The target was preprotein translocase subunit SecB from Anaerobutyricum hallii.

Target sequence: MQNFELTKHQVTEANFRDNGRQKEGESSFDISGSVLLPKNGKGIIFEQEVHLGKPEENVYLYLKTLTFFTQIDESKPFVLDEANKECYPMAEKLLKETIRNVTESFGMPVIDLMVEAEPEA

Starting nanobody, numbered sequentially along the chain: QVQLVESGGGVVQPGRSLRLSCAASGFTSSSYVMGWYRQAPGKQRELVASIISGSGYINYADSVKGRFTISRDNSKNTMYLQMNSLKPEDTAVYYCAKTDLSRGKFRIYWGQGTQVTVSS

A model of the two together, with the target as the first chain:
Amino acid sequence: MQNFELTKHQVTEANFRDNGRQKEGESSFDISGSVLLPKNGKGIIFEQEVHLGKPEENVYLYLKTLTFFTQIDESKPFVLDEANKECYPMAEKLLKETIRNVTESFGMPVIDLMVEAEPEA
Amino acid sequence: QVQLVESGGGVVQPGRSLRLSCAASGFTSSSYVMGWYRQAPGKQRELVASIISGSGYINYADSVKGRFTISRDNSKNTMYLQMNSLKPEDTAVYYCAKTDLSRGKFRIYWGQGTQVTVSS
Repeated sequence: MQNFELTKHQVTEANFRDNGRQKEGESSFDISGSVLLPKNGKGIIFEQEVHLGKPEENVYLYLKTLTFFTQIDESKPFVLDEANKECYPMAEKLLKETIRNVTESFGMPVIDLMVEAEPEA
Repeated sequence: QVQLVESGGGVVQPGRSLRLSCAASGFTSSSYVMGWYRQAPGKQRELVASIISGSGYINYADSVKGRFTISRDNSKNTMYLQMNSLKPEDTAVYYCAKTDLSRGKFRIYWGQGTQVTVSS
């Protein structure tokens, strides 16, 4: 049963730098985030940041997003662990979709973090 | 090291079809995105179509939807772009590219490009 509904997802900051459009190379990525609570206490907000590469590398992308979920039944007590377990997978999916969409828009090789990772041969 | 080799470009009249191939060789990841990109003279490179490993999710540029079809043959490690109803605006160098993903890292590979010219 669903206890929270997505009410908003937005990019609040973006920074892109392409130092070399045709260069090959390996880069690292990092995703971090924090949880914010709305004033009424009946929801959860994910603030997520992603860094793809570094500013001096061939390609760099920074994104910050906010993703808002509202508790459907406001008469129930709010439980942070329940909200986080239910809502975080969707917040993560939305962030990864945003990364895919942004990289598509820049004409760089698409980065889609929804794919399964496997060991390199 | 992955190497990407495009083939299938050429000169055709408007309304005709071409099929591009991108063969990948070397050690490869099973978690990847492959795609076709094109660059016309004086323009920025743009995504034409992409396909991911696993689910096979596909994305197309609006300008080619309904005319181009991307596909892959995992047994041959080859991606294809079927280009139907070609227009002069499709004239460009077409590049295939691959993004391999592995735990906190990504690696990008480009092919050398193949020329597609659509003119009467």

All structures and effects on binding described here were computed, not measured.

## Step 1: positions 53 and 101

Mutating the nanobody from S to W at position 53 and L to Y at position 101 lowered predicted affinity. In the starting baseline, S53 in CDR2 grazed target V115, and L101 in CDR3 rested against target L113 and V115. The larger rings may have crowded this patch, but the variant could not be placed reliably.

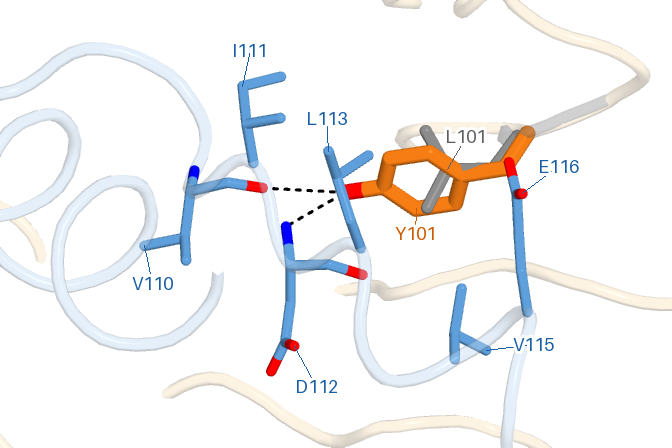
L to Y at position 101 near target L113 and V115, with the old side chain gray, the new one orange and target residues blue. These views use one predicted model apiece and draw its polar contacts as dashes; some don't hold up in repeat predictions, and the text doesn't count them.

## Step 2: positions 32 and 106

The variant with Y to L at position 32 and F to W at position 106 was predicted to bind far worse. Y32 in CDR1 had only brushed target V115, whereas F106 in CDR3 sat against target S27, L52 and I111. That made position 106 the likelier cause, though no dependable structure emerged.

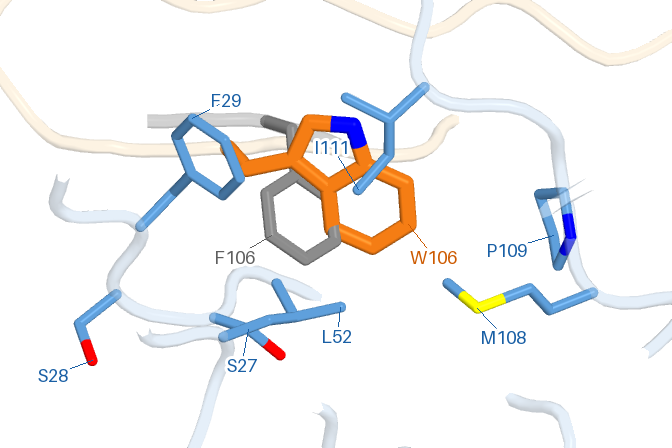
F to W at position 106, among target S27, L52 and I111.

## Step 3: positions 104 and 105

On this prediction, G to K at position 104 and K to Q at position 105 would weaken binding. In CDR3, G104 had shared a backbone hydrogen bond with target F29, and K105 a salt bridge with target E26. The variant's placement was uncertain, but losing glycine's flexibility or that charge pair could have mattered.

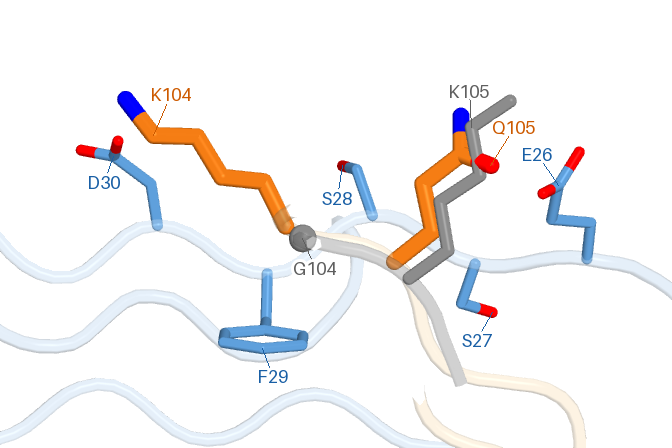
G to K at position 104 and K to Q at position 105, beside target E26 and F29.

## Step 4: positions 31 and 99

With S to R at position 31 and T to Y at position 99, predicted affinity fell sharply. S31 in CDR1 had hydrogen-bonded to the target backbone from E116 to E118, and T99 in CDR3 to that of target V110. Such close approaches may have left little room for bulk, although the new contacts were unresolved.

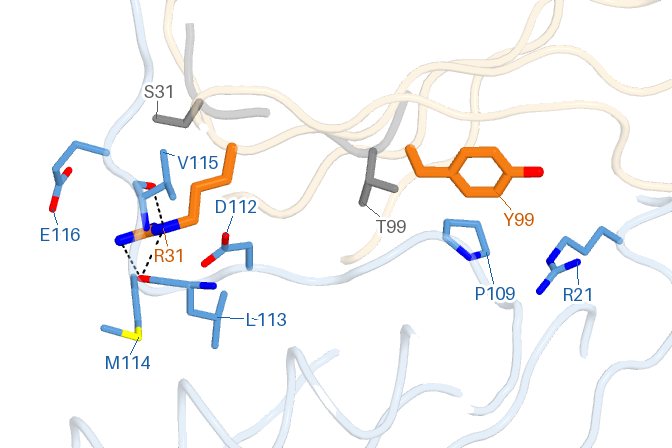
S to R at position 31 and T to Y at position 99, near target P109, V115 and E116.

## Step 5: positions 97 and 108

The variant carrying A to W at position 97 and I to R at position 108 was expected to bind much worse. Both original CDR3 residues lay against target P109, a nonpolar ring probably ill suited to added bulk or charge. No trustworthy complex emerged, and the start remained the baseline.

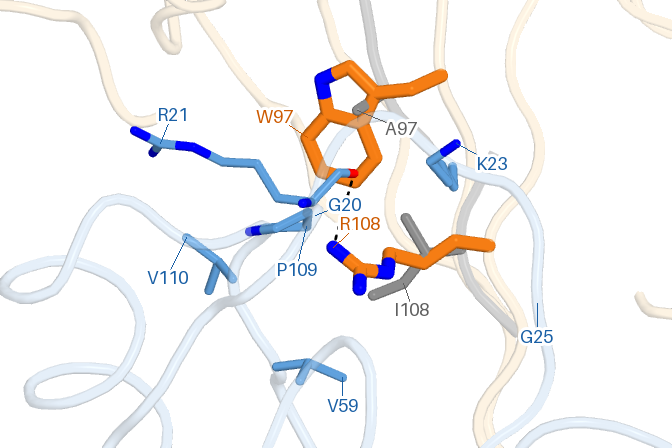
A to W at position 97 and I to R at position 108, around target G25 and P109.

## Step 6: positions 99 and 101

As modelled, T to S at position 99 and L to V at position 101 made binding far stronger. S99 kept the hydrogen bond to target V110's backbone but gave up contact with target I111. V101 still touched target L113, traded packing against target V115 for F29 and E116, and formed a backbone hydrogen bond with target A117.

Elsewhere, nanobody F106 reached target G53, while nanobody V33 lost target D112. Smaller side chains may have let the target loop settle closer, though neither mutation was tested alone. Both entered the baseline.

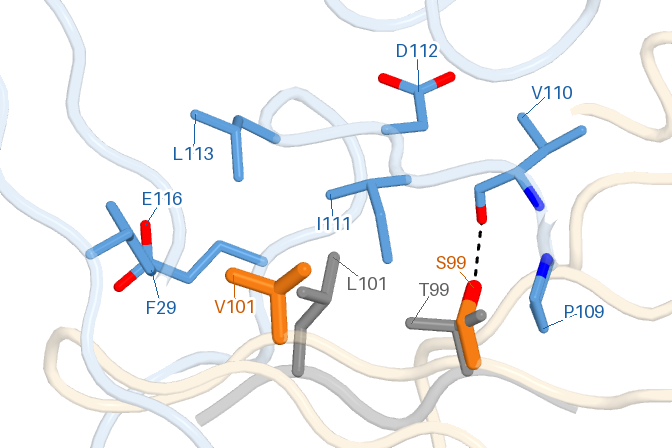
T to S at position 99 and L to V at position 101, with target F29, V110, L113 and E116.

## Step 7: positions 106 and 108

After F to W at position 106 and I to V at position 108, computed affinity dropped steeply. Both residues kept their backbone bonds to the target strand, but W106 shifted its packing from target S27, S28, F29 and G53 toward V59, M108 and P109. Nanobody Y37 and A97 lost packing contacts, and nanobody N59 lost its hydrogen bond to target E104. The larger ring may have displaced the surrounding interface.

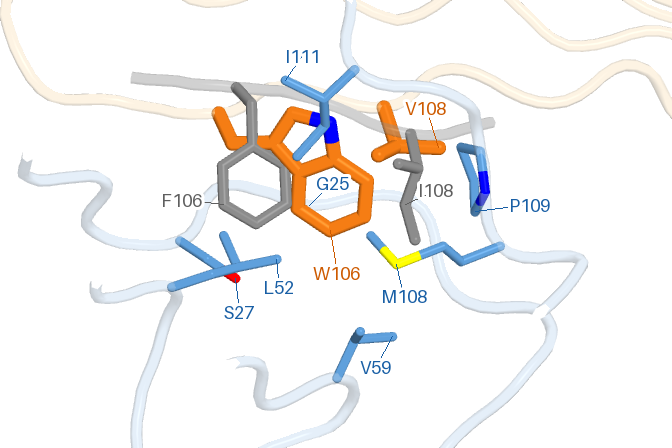
F to W at position 106 and I to V at position 108, with target S27, L52, M108 and P109.

## Step 8: positions 31 and 99

The variant with S to N at position 31 and S to T at position 99 was predicted to bind about as well as the baseline. N31 exchanged packing against target V115 and A117 for a hydrogen bond to target E116's backbone. T99 kept its hydrogen bond and added contact with target P109 and V110. These changes brought no clear net benefit, and neither was kept.

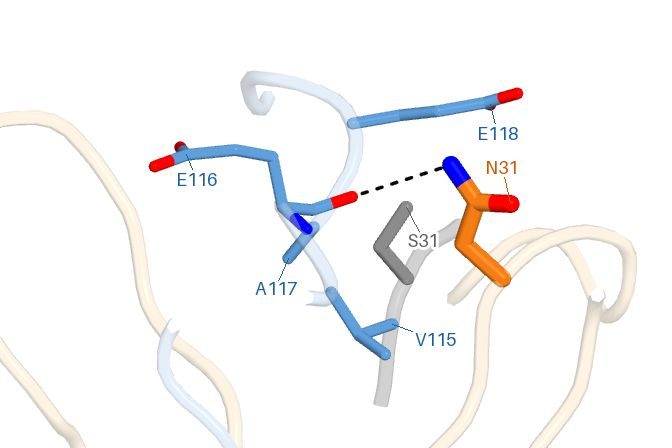
S to N at position 31, beside target V115, E116 and A117.

## Step 9: positions 31 and 105

On this prediction, S to R at position 31 and K to Y at position 105 would weaken binding greatly. S31 had nestled against target V115 and A117, while K105 touched target E26 and hydrogen-bonded to target S28. As in step 4, a variant containing R31 could not be positioned with confidence, which cast suspicion on arginine without isolating it.

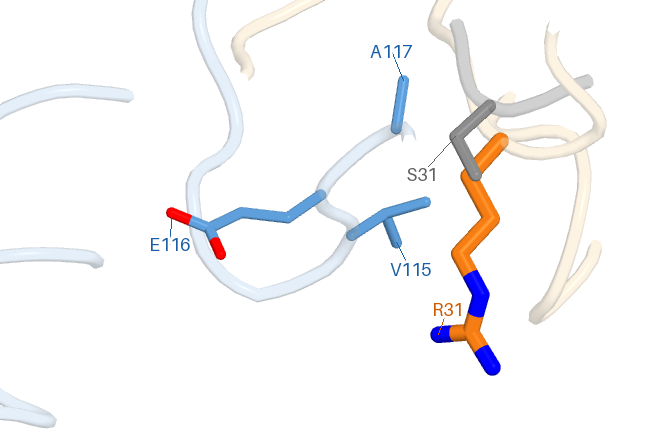
S to R at position 31, near target V115, E116 and A117.

## Step 10: positions 107 and 109

With R to K at position 107 and Y to Q at position 109, both in CDR3, predicted affinity went down. K107 still touched target E26 but lost the salt bridge, perhaps because lysine lacks arginine's reach and broad charged tip. Q109 met target E24 more fully than tyrosine had, apparently without compensating.

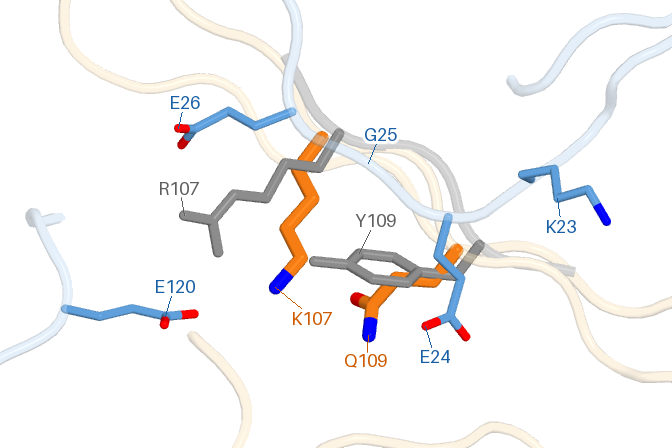
R to K at position 107 and Y to Q at position 109, facing target E24 and E26.

## Step 11: positions 101 and 102

The variant with V to T at position 101 and S to R at position 102 was expected to bind about equally well. T101 lost packing against target F29 and E116 but hydrogen-bonded to target V115's backbone. Next to it, R102 replaced a marginal contact with a salt bridge to target E116 and packing against target P119. Gains and losses may have cancelled, and the baseline stood.

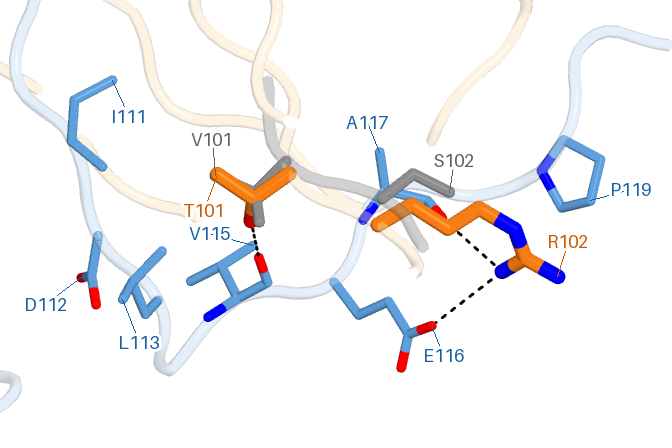
V to T at position 101 and S to R at position 102, with target V115, E116 and P119.

## Step 12: positions 32 and 52

As modelled, Y to S at position 32 and I to T at position 52 left binding essentially unchanged. Either residue at position 32 only skimmed target V115. In CDR2, T52 kept contact with target V115 but lost target D112, which nanobody V33 picked up. Both positions seemed to tolerate smaller polar residues, but neither mutation was retained.

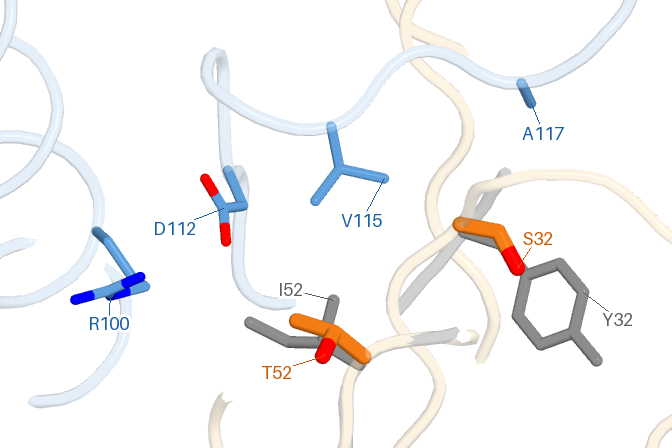
Y to S at position 32 and I to T at position 52, near target D112 and V115.

## Step 13: positions 99 and 107

After S to T at position 99 and R to I at position 107, computed affinity declined. T99 kept its hydrogen bond and added contact with target I111, while uncharged I107 touched target E26 without a salt bridge. Together with step 10, this suggested that arginine's charge pairing mattered in this baseline.

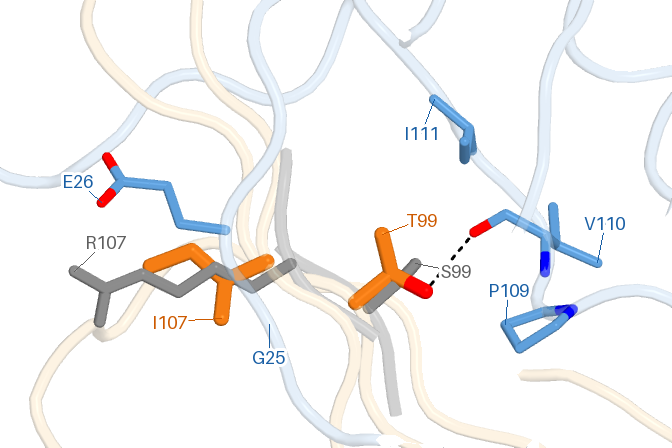
S to T at position 99 and R to I at position 107, with target E26, V110 and I111.

## Step 14: positions 31 and 33

The variant with S to G at position 31 and V to G at position 33 was predicted to bind far worse. S31 had contacted target V115 and A117, and V33 target V110. Glycine removed those side chains and may have loosened CDR1, though no reliable structure was available to check.

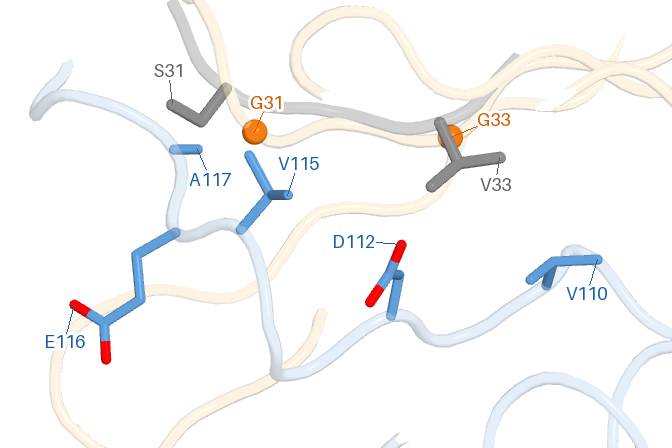
S to G at position 31 and V to G at position 33, near target V110, V115 and A117.

## Step 15: positions 31 and 102

On this prediction, S to N at position 31 and S to Y at position 102 would strengthen binding. N31 kept contact with target V115 and moved from target A117 to E116, hydrogen-bonding to its backbone. Y102 lay against target A117 and P119, where serine had offered little; aromatic rings often pair well with proline.

Nanobody T28 also gained hydrogen bonds to target E120, and nanobody S29 reached target A117, although nanobody Y37 and G104 lost bonds to the target backbone. A broader hold on the target's tail may explain the gain. Both mutations joined the baseline.

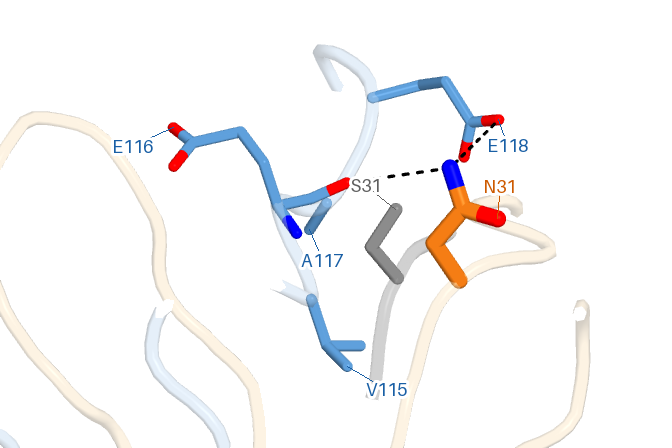
S to N at position 31, alongside target V115, E116 and A117.

## Step 16: positions 30 and 106

With S to D at position 30 and F to H at position 106, predicted affinity fell sharply. S30 in CDR1 had hydrogen-bonded to target E118, which aspartate could repel. F106 had sat among target F29, L52 and I111, probably too nonpolar a setting for histidine. The new arrangement was too uncertain to distinguish these explanations.

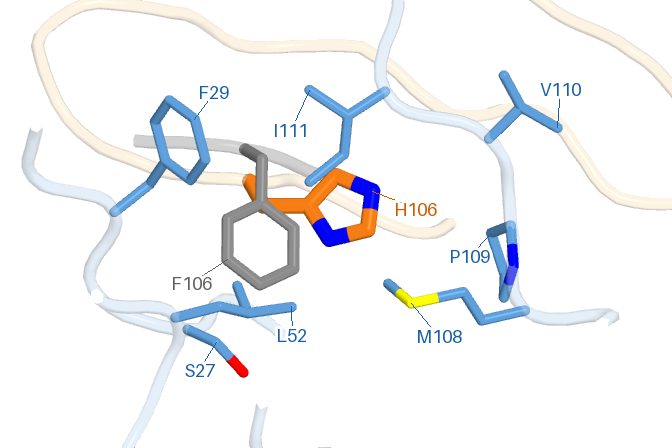
F to H at position 106, among target F29, L52 and I111.

## Step 17: positions 29 and 52

The variant with S to D at position 29 and I to L at position 52 was expected to bind much worse. D29 in CDR1 stayed against target A117 but lost serine's hydrogen bonds to target E118, and nanobody T28 and S30 lost backbone bonds to target E120 and E118, respectively. L52 made fuller contact with target V115, so repulsion between D29 and the acidic tail seemed the likelier cause.

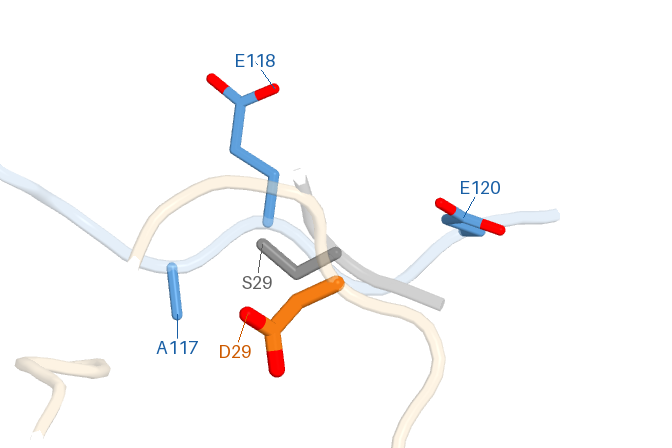
S to D at position 29, near target A117, E118 and E120.

## The final design and the target's preferences

The best design came from step 15 and was predicted to bind far better than the start. It carried S to N at position 31, T to S at position 99, L to V at position 101 and S to Y at position 102.

Final sequence: QVQLVESGGGVVQPGRSLRLSCAASGFTSSNYVMGWYRQAPGKQRELVASIISGSGYINYADSVKGRFTISRDNSKNTMYLQMNSLKPEDTAVYYCAKSDVYRGKFRIYWGQGTQVTVSS

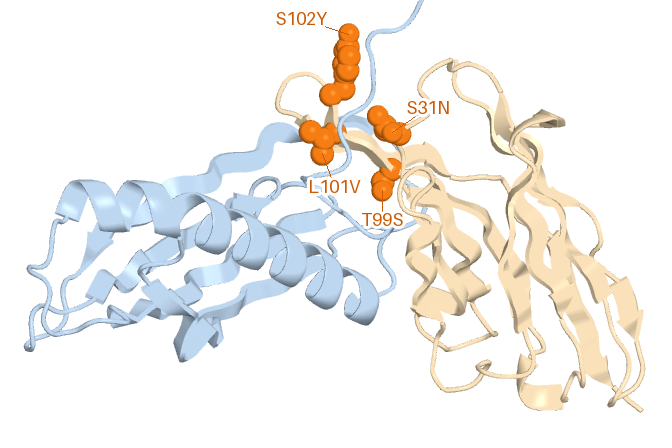
The final complex, with the target pale blue, the nanobody pale orange and side chains that differ from the start as orange spheres.

The predictions favored a CDR3 that paired with the target strand at G25 and S27, with nanobody F106 in the adjoining nonpolar patch and nanobody K105 and R107 beside target E26. Along the target loop from P109 to P119, they favored compact nanobody residues at positions 97, 99 and 101, and the combination of N31 with Y102, supported by V33 and framework Y37. Near target E118 and E120, small hydroxyl-bearing residues at nanobody positions 28 to 30 supplied hydrogen bonds.

Because mutations came in pairs, the individual warnings remained inferences. The predictions argued against acidic residues facing the target's tail, arginine at position 31, glycines at 31 and 33, large rings at 97, 99 or 101, and tryptophan or histidine in place of the nanobody's F106.